Scientist: The target is an ImmA/IrrE family metallo-endopeptidase from Bacillota, possibly just one domain of it, and the binder is a 69-residue minibinder.

The target sequence: MLVSLLSNEINEQDYLVEHNAKIIYKKLPKRIYGFVFRYRNICLIVINWNISKEKKKKTLLHEFAHIELSHLDKQKQLLEFSIENIEDEADRYIKFIID

The starting binder: QSEEEKERELYEKMVESLERAKITSADEVADFMVNVPSELPDEVFDEDVSELERLRRIAEAVERKAAQQ

This is the structural model for those sequences.
């Protein structure tokens, strides 16, 4: 659960194992901070190599939120992008959990 | 046809394109997919582009790119 990660009840690796997820750092166009793609039963999280460490962490949290929302909505398909200056439902979900 | 059904069909078409090109391991899929955004015009990722239209453009790019393999 994302709330457990944010409260430090589990660590990042525990969350990745729980959701069968893998983080990959690769060069992406500047405006694209990352994306998550579920291929078969594996969640592939790609984080843009060329963004700051702080943006990498925020982007990773954003993609985790998309994975979690996909489970809450019982969706098997998942392809979501983190794009500069664009907020989506994952950002709103994170705000809801933190508040 | 609902928007959710259209999205599922586009997603499945994208997966079929990868499998047809024998791009099936996690590393292969990741290496393939990272190059897809750079092969699309920037406007595909603009805020006013709907999720469905973005997915359509991505699926088309995946199909084209996979066919070049």
């Amino acid at each position: 659960m994302l709330v457990s990660l944010l409260s430090n009840e589990i660590n990042e690796q525990d969350y990745l194992v729980e959701h069968n997820a893998k983080i990959i750092y690769k060069k992406l166009p500047k405006r694209i901070y990352g994306f998550v793609f579920r291929y078969r039963n594996i969640c592939l999280i790609v984080i843009n190599w060329n963004i700051s460490k702080e943006k990498k962490k925020k982007t990773l949290l954003h993609e985790f939120a998309h994975i979690e929302l996909s489970h809450l909505d019982k969706q098997k398909q998942l392809l979501e992008f983190s794009i500069e200056n664009i907020e989506d439902e994952a950002d709103r979900y994170i705000k809801f959990i933190i508040d | 046809q609902s928007e959710e059904e259209k999205e599922r069909e586009l997603y499945e078409k994208m997966v079929e394109s990868l499998e047809r090109a024998k791009i099936t391991s996690a590393d292969e899929v990741a290496d393939f997919m990272v190059n897809v955004p750079s092969e699309l015009p920037d406007e595909v990722f603009d805020e006013d582009v709907s999720e469905l239209e973005r997915l359509r453009r991505i699926a088309e790019a995946v199909e084209r790119k996979a066919a070049q393999q």

What is the site like?

Colleague: It is mostly strands and loops. The target's Phe35, Phe37, Tyr39, Leu79 and Phe81 offer aromatic and hydrophobic surface, while its Lys22, Lys26, Arg31 and Arg40 bring positive charge. Every structure and outcome here is computed, and none is measured. Each trial is compared with the reference, the best design so far.

Scientist: The first trial puts isoleucine in place of Val29 and threonine in place of Asp42 in the binder. What happens?

Colleague: It ranks about the same, so neither is kept. Isoleucine, in helix 2, meets the target's Phe37, Tyr39 and Leu44 just as valine does. In the following loop, threonine gives up a backbone hydrogen bond to target Arg31, with no evident net cost.

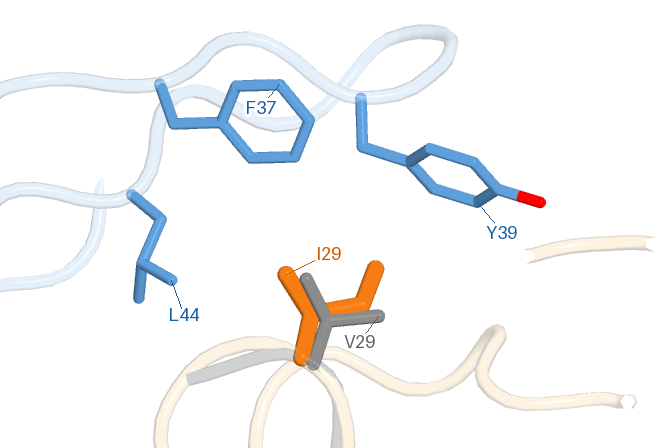
Isoleucine in place of Val29 beside Phe37, Tyr39 and Leu44, with the old side chain gray, the new one orange and target residues blue. Dashes in these pictures mark polar contacts in a single prediction; the text counts only contacts that most of the models share.

Scientist: And serine in place of Glu4?

Colleague: That is predicted to be harmless, but no improvement. Neither side chain holds a lasting contact with the target from this early part of helix 1.

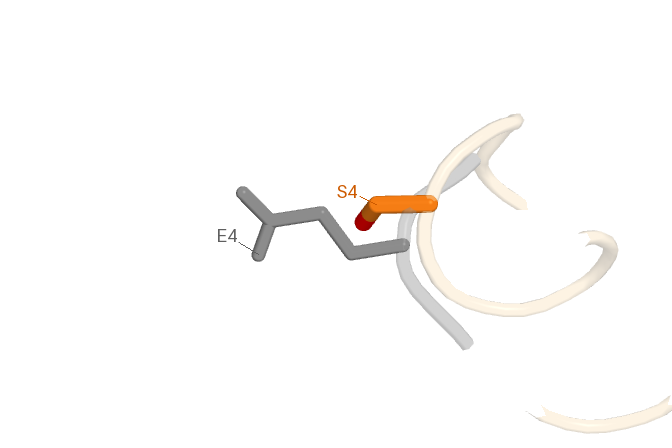
Serine in place of Glu4, with no target residue near enough to draw.

Scientist: What about glutamate in place of Ile58?

Colleague: Predicted binding is far weaker. Isoleucine, in helix 3, rests against the target's Leu79 and Phe81, whereas the variant cannot be placed reliably. Burying a charge against those hydrophobic side chains is probably too costly.

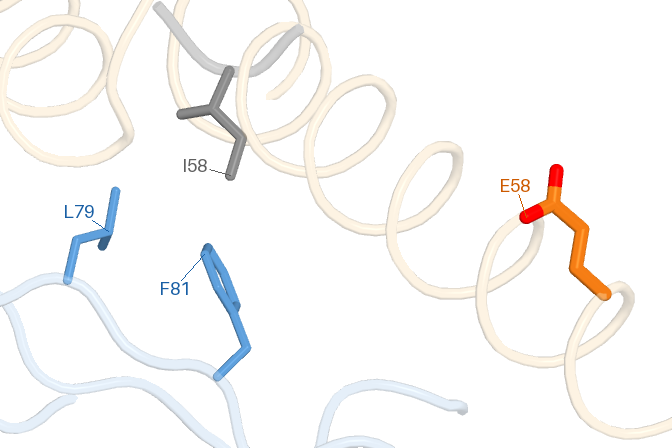
Glutamate in place of Ile58, overlaid on the reference pose near target Leu79 and Phe81.

Scientist: How does histidine in place of Tyr11 fare?

Colleague: It ranks better and becomes the reference. Histidine, in helix 1, preserves tyrosine's packing against target Phe37, Gln77 and Leu78, and its hydrogen bond to the Arg38 backbone. It adds a hydrogen bond to the Leu78 backbone, which suggests that the smaller ring, with its two nitrogens, suits this spot. The binder's Glu19 also gains a hydrogen bond to target Tyr39, and its Leu55 reaches target Leu79.

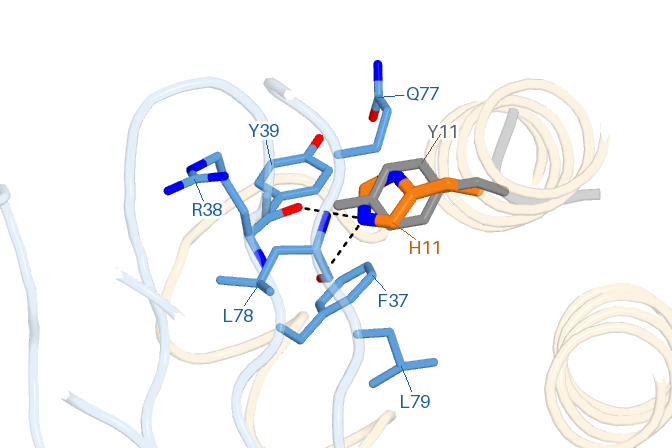
Histidine in place of Tyr11 among target Phe37, Arg38, Gln77 and Leu78.

Scientist: Now glutamate in place of Arg8, with phenylalanine in place of His11?

Colleague: The pair is predicted to bind worse, so histidine stays. Glutamate sits closer against target Gln77 than arginine does. Phenylalanine retains the packing but has no polar ring atoms, and the hydrogen bonds to the target's Arg38 and Leu78 backbone disappear. That is a plausible cause, though the substitutions are not separated.

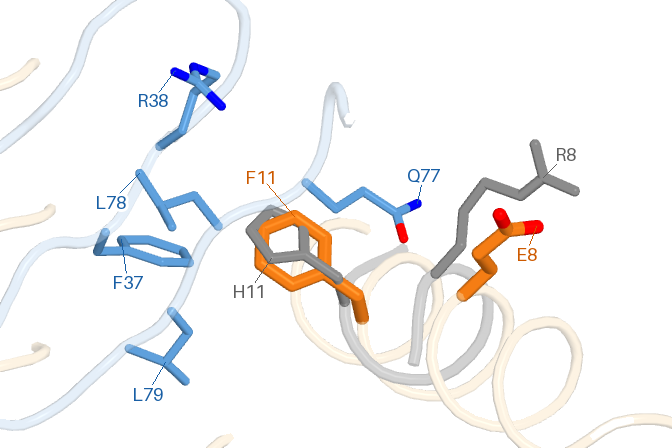
Phenylalanine in place of His11 and glutamate in place of Arg8, near target Phe37, Arg38, Gln77 and Leu78.

Scientist: Suppose we take histidine in place of Arg8 and arginine in place of Met14.

Colleague: It ranks far worse, with no dependable binding position. In the reference, Arg8 only grazes target Gln77, while Met14 lies against target Leu79. A charge on that hydrophobic contact is the likelier problem, but either substitution could contribute.

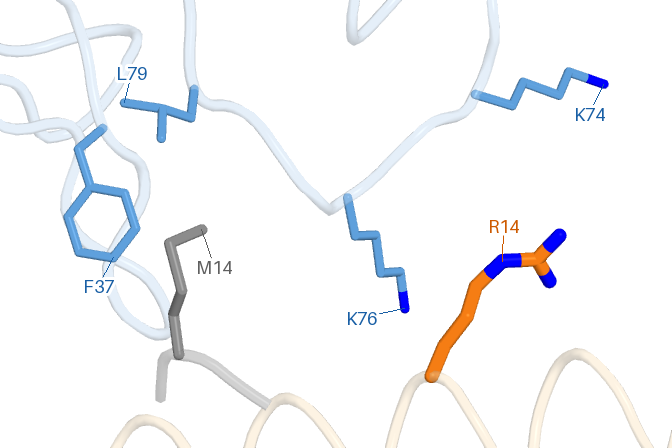
Arginine in place of Met14, overlaid on the reference pose near target Phe37, Lys74, Lys76 and Leu79.

Scientist: What of isoleucine in place of Val34 and tyrosine in place of Asp46?

Colleague: This is expected to be a weaker binder. In helix 2, valine touches the target's Lys26, Leu28 and Val46; isoleucine keeps only Leu28 and picks up Phe35. Tyrosine trades the loop's Asp46 salt bridge to target Arg31 for packing on target Ile86. Salt bridges rearrange elsewhere and the binder's His11 loses target Leu78, so blame is hard to assign.

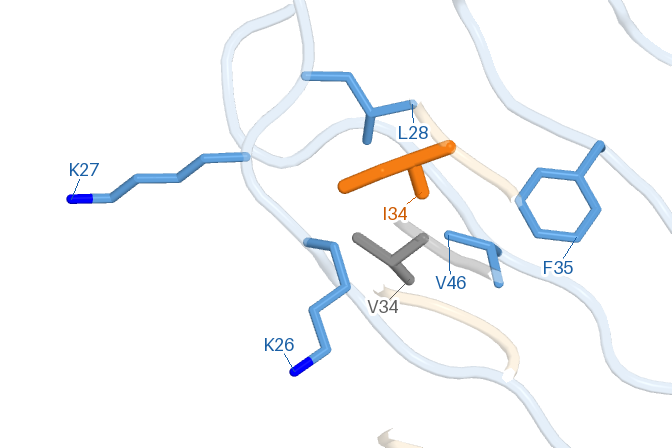
Isoleucine in place of Val34 near target Lys26, Leu28, Phe35 and Val46.

Scientist: And lysine in place of Glu19 together with aspartate in place of Val34?

Colleague: Predicted binding is much weaker, and the model settles on no trustworthy arrangement. Lysine would put a positive charge where glutamate pairs with target Arg40, and aspartate would bring a negative one to target Leu28 and Val46. Either could explain it.

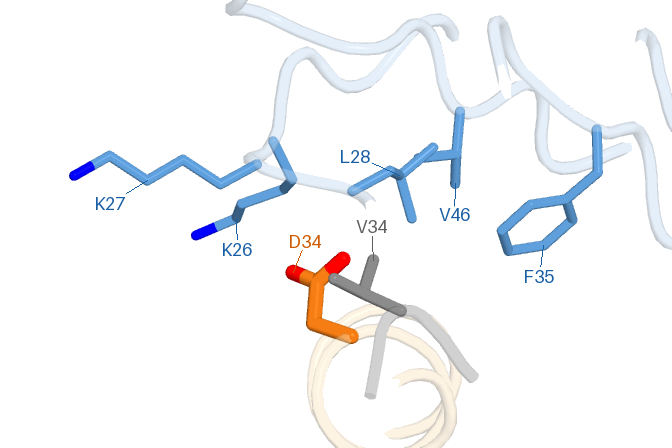
Aspartate in place of Val34, overlaid on the reference pose near target Lys26, Leu28 and Val46.

Scientist: How about glutamine in place of Glu19 and threonine in place of Ala30?

Colleague: Together they are predicted to be very harmful. Uncharged glutamine loses the salt bridge to target Arg40 and the hydrogen bond to target Tyr39. Threonine, in helix 2, presses on target Ile24 and Leu44, which alanine only skims, and the binder's Asp31 loses its salt bridge to target Lys26. Lost charge, crowding or both may be responsible.

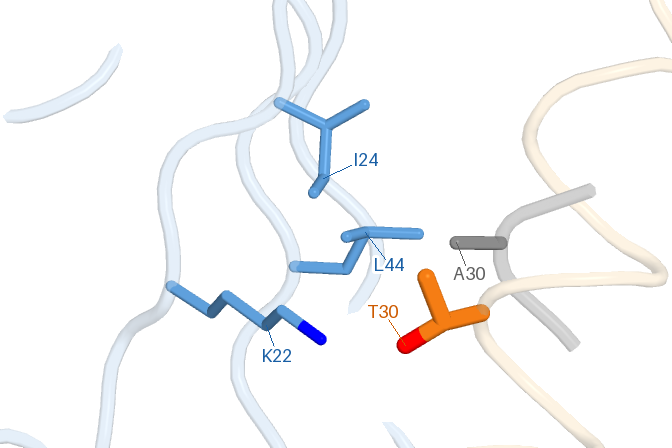
Threonine in place of Ala30 beside target Lys22, Ile24 and Leu44.

Scientist: What comes of lysine in place of Asp27 with tyrosine in place of Val34?

Colleague: That trial ranks far below the reference. Aspartate pairs with target Lys22, while lysine, carrying the same charge as that partner, finds no lasting contact. Tyrosine keeps target Lys26 and Val46 but swaps Leu28 for Ile24. Binder His11 also loses its hydrogen bond to target Leu78, so the reversed charge or the bulky ring may shift the whole fit.

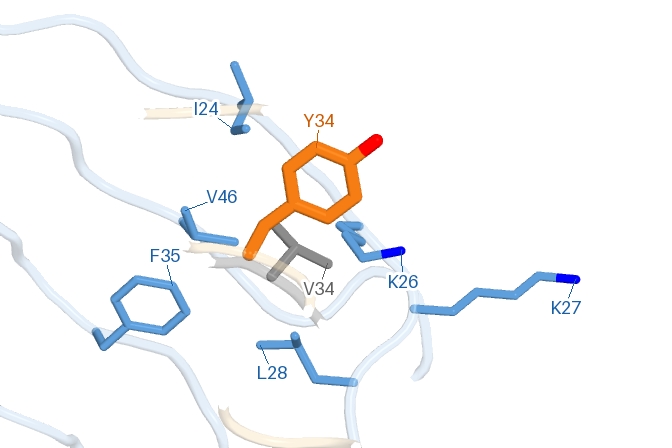
Tyrosine in place of Val34 near target Ile24, Lys26, Leu28 and Val46.

Scientist: And aspartate in place of Glu19, alone?

Colleague: Predicted binding is essentially unchanged, and the reference stands. The shorter acid still hydrogen bonds to target Tyr39 and pairs with target Arg40, so either length seems to serve.

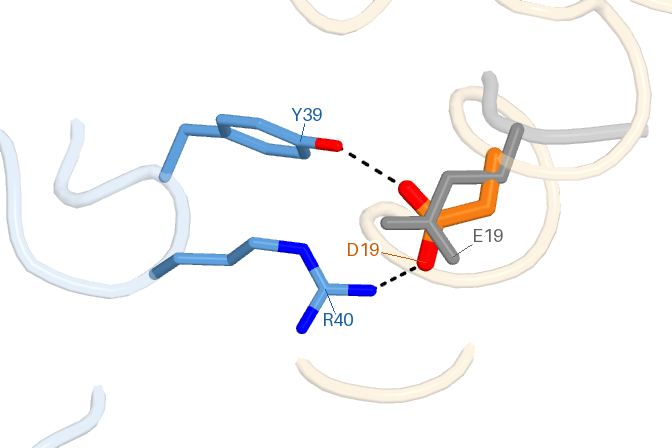
Aspartate in place of Glu19 beside target Tyr39 and Arg40.

Scientist: What about aspartate in place of Glu19 plus leucine in place of Pro37?

Colleague: Predicted binding is stronger, and both substitutions enter the reference. Aspartate keeps the same partners and is neutral alone, which points to leucine. Proline touches the target's Pro29, Ile32 and Phe81, whereas leucine lies against its Phe35 and Phe81. It probably fits those rings better, and it restores a backbone NH to helix 2. Nearby, binder Ala30 gains target Ile24, and binder Val34 exchanges target Val46 for Phe35.

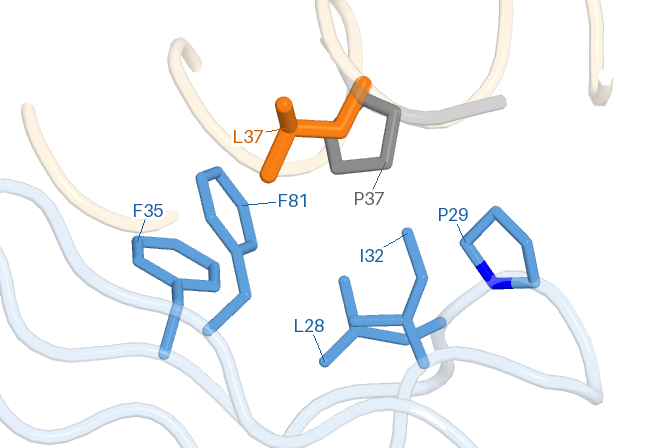
Leucine in place of Pro37 among target Pro29, Ile32, Phe35 and Phe81.

Scientist: What does lysine in place of Glu51 do?

Colleague: The ranking hardly moves, so it is not kept. Glutamate, in helix 3, sits near the like charges of target Glu80 and Glu89. Lysine removes that apparent repulsion but only brushes Glu80, perhaps too loosely to matter.

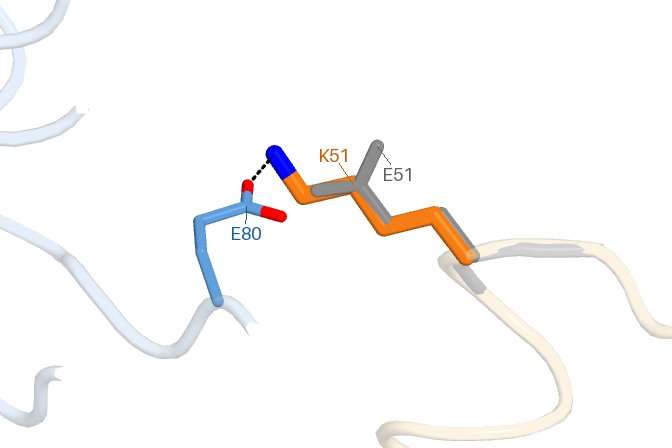
Lysine in place of Glu51 near target Glu80.

Scientist: Then alanine in place of Glu4 and alanine in place of Leu18?

Colleague: This is expected to be a much weaker binder. Leu18, in helix 1, covers target Phe37 and Tyr39, while alanine scarcely reaches Tyr39. The binder's Glu4 also gives up the contact it now has with target Gln75. Since serine is tolerated there earlier, the missing leucine is the stronger suspect, though it is not changed alone.

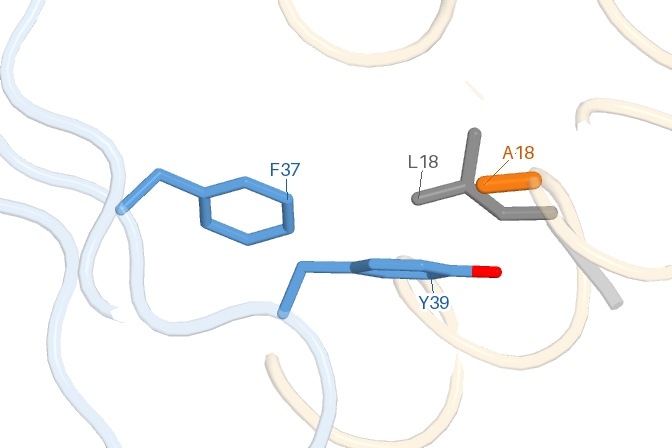
Alanine in place of Leu18 near target Phe37 and Tyr39.

Scientist: And aspartate in place of Glu4?

Colleague: It ranks level with the reference, which stays. Glutamate leans on target Gln75; aspartate hydrogen bonds to it and makes a backbone hydrogen bond with target Gln77. Such bonds at the interface's edge may merely replace bonds to water.

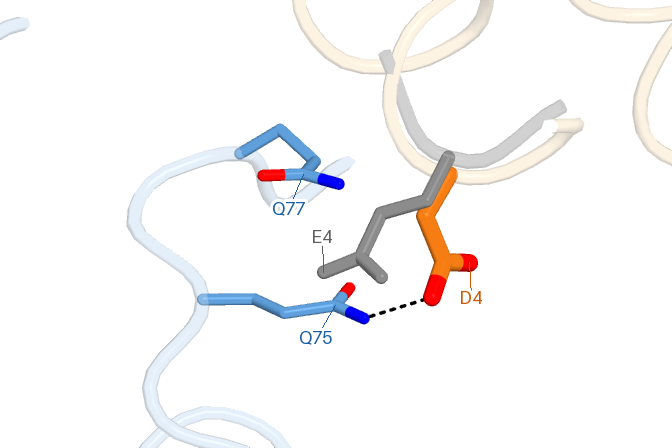
Aspartate in place of Glu4 beside target Gln75 and Gln77.

Scientist: How do valine in place of Ile23 and histidine in place of Ala30 fare?

Colleague: They are predicted to bind far worse. In the loop, valine only grazes target Tyr39, as isoleucine does. Alanine touches target Ile24, whereas histidine also reaches Lys22, Leu44 and Val46 and hydrogen bonds to the Ile45 backbone. Binder Ser38 loses target Pro29. The added contacts do not explain the drop, though the ring may be wedged into too small a space.

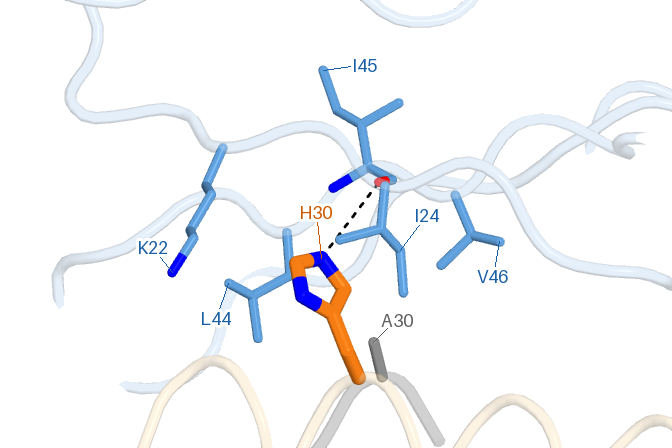
Histidine in place of Ala30 among target Lys22, Ile24, Leu44, Ile45 and Val46.

Scientist: What about glutamate in place of Asp31?

Colleague: It is predicted to be harmless, without earning a place. Both acids form a salt bridge from helix 2 to target Lys26, whose flexible side chain presumably accommodates either.

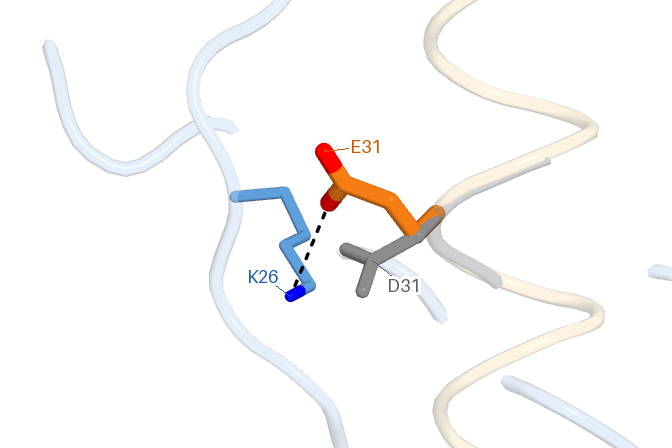
Glutamate in place of Asp31 beside target Lys26.

Scientist: And leucine in place of Met14?

Colleague: Predicted binding is about the same, and methionine stays. Leucine meets target Phe37 instead of Leu79, and binder Val15 also gains Phe37. One hydrophobic contact appears to stand in for another.

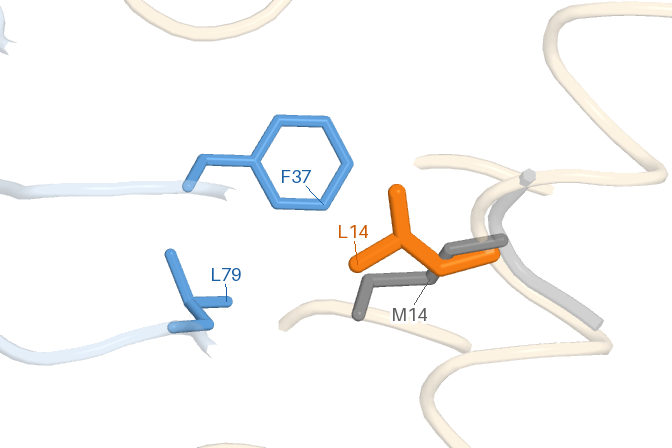
Leucine in place of Met14 near target Phe37 and Leu79.

Scientist: Which design is best overall?

Colleague: The one with histidine in place of Tyr11, aspartate in place of Glu19 and leucine in place of Pro37. It ranks far better than the start, and its interface is predicted with confidence.

Its sequence: QSEEEKERELHEKMVESLDRAKITSADEVADFMVNVLSELPDEVFDEDVSELERLRRIAEAVERKAAQQ

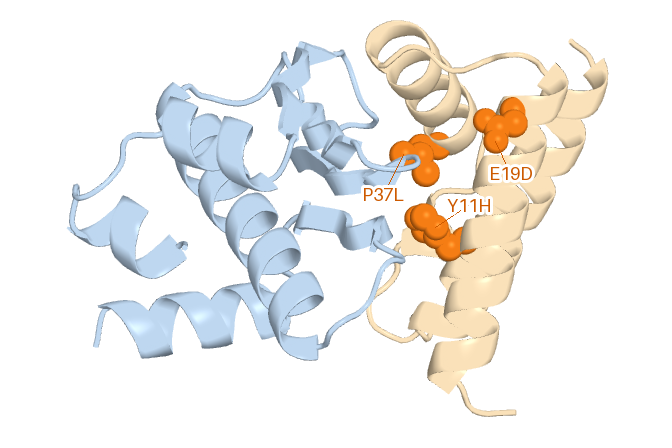
The whole final complex, with the target pale blue, the binder pale orange and the side chains that differ from the start as orange spheres.

Scientist: So what does this target want from a binder?

Colleague: The predictions favor a hydrophobic core over the target's Phe35, Phe37, Tyr39, Leu79 and Phe81, supplied by the binder's Met14, Leu18, Val29, Met33, Leu37, Phe45 and Ile58, although Met33 and Phe45 are never varied. They favor histidine at binder position 11, where it both packs and hydrogen bonds to the target backbone. Around the core, acids at binder positions 19, 27, 31 and 46 face the target's Arg40, Lys22, Lys26 and Arg31, and either acid serves at 19 and 31. Binder positions 4 and 51 look forgiving.

The clearest thing to avoid is a charge like glutamate at binder position 58. The predictions also lean against charge at 14 or 34, enlarging Ala30 or Val34, trimming Leu18, and removing the acids at 19, 27 or 46, though those warnings all come from paired substitutions.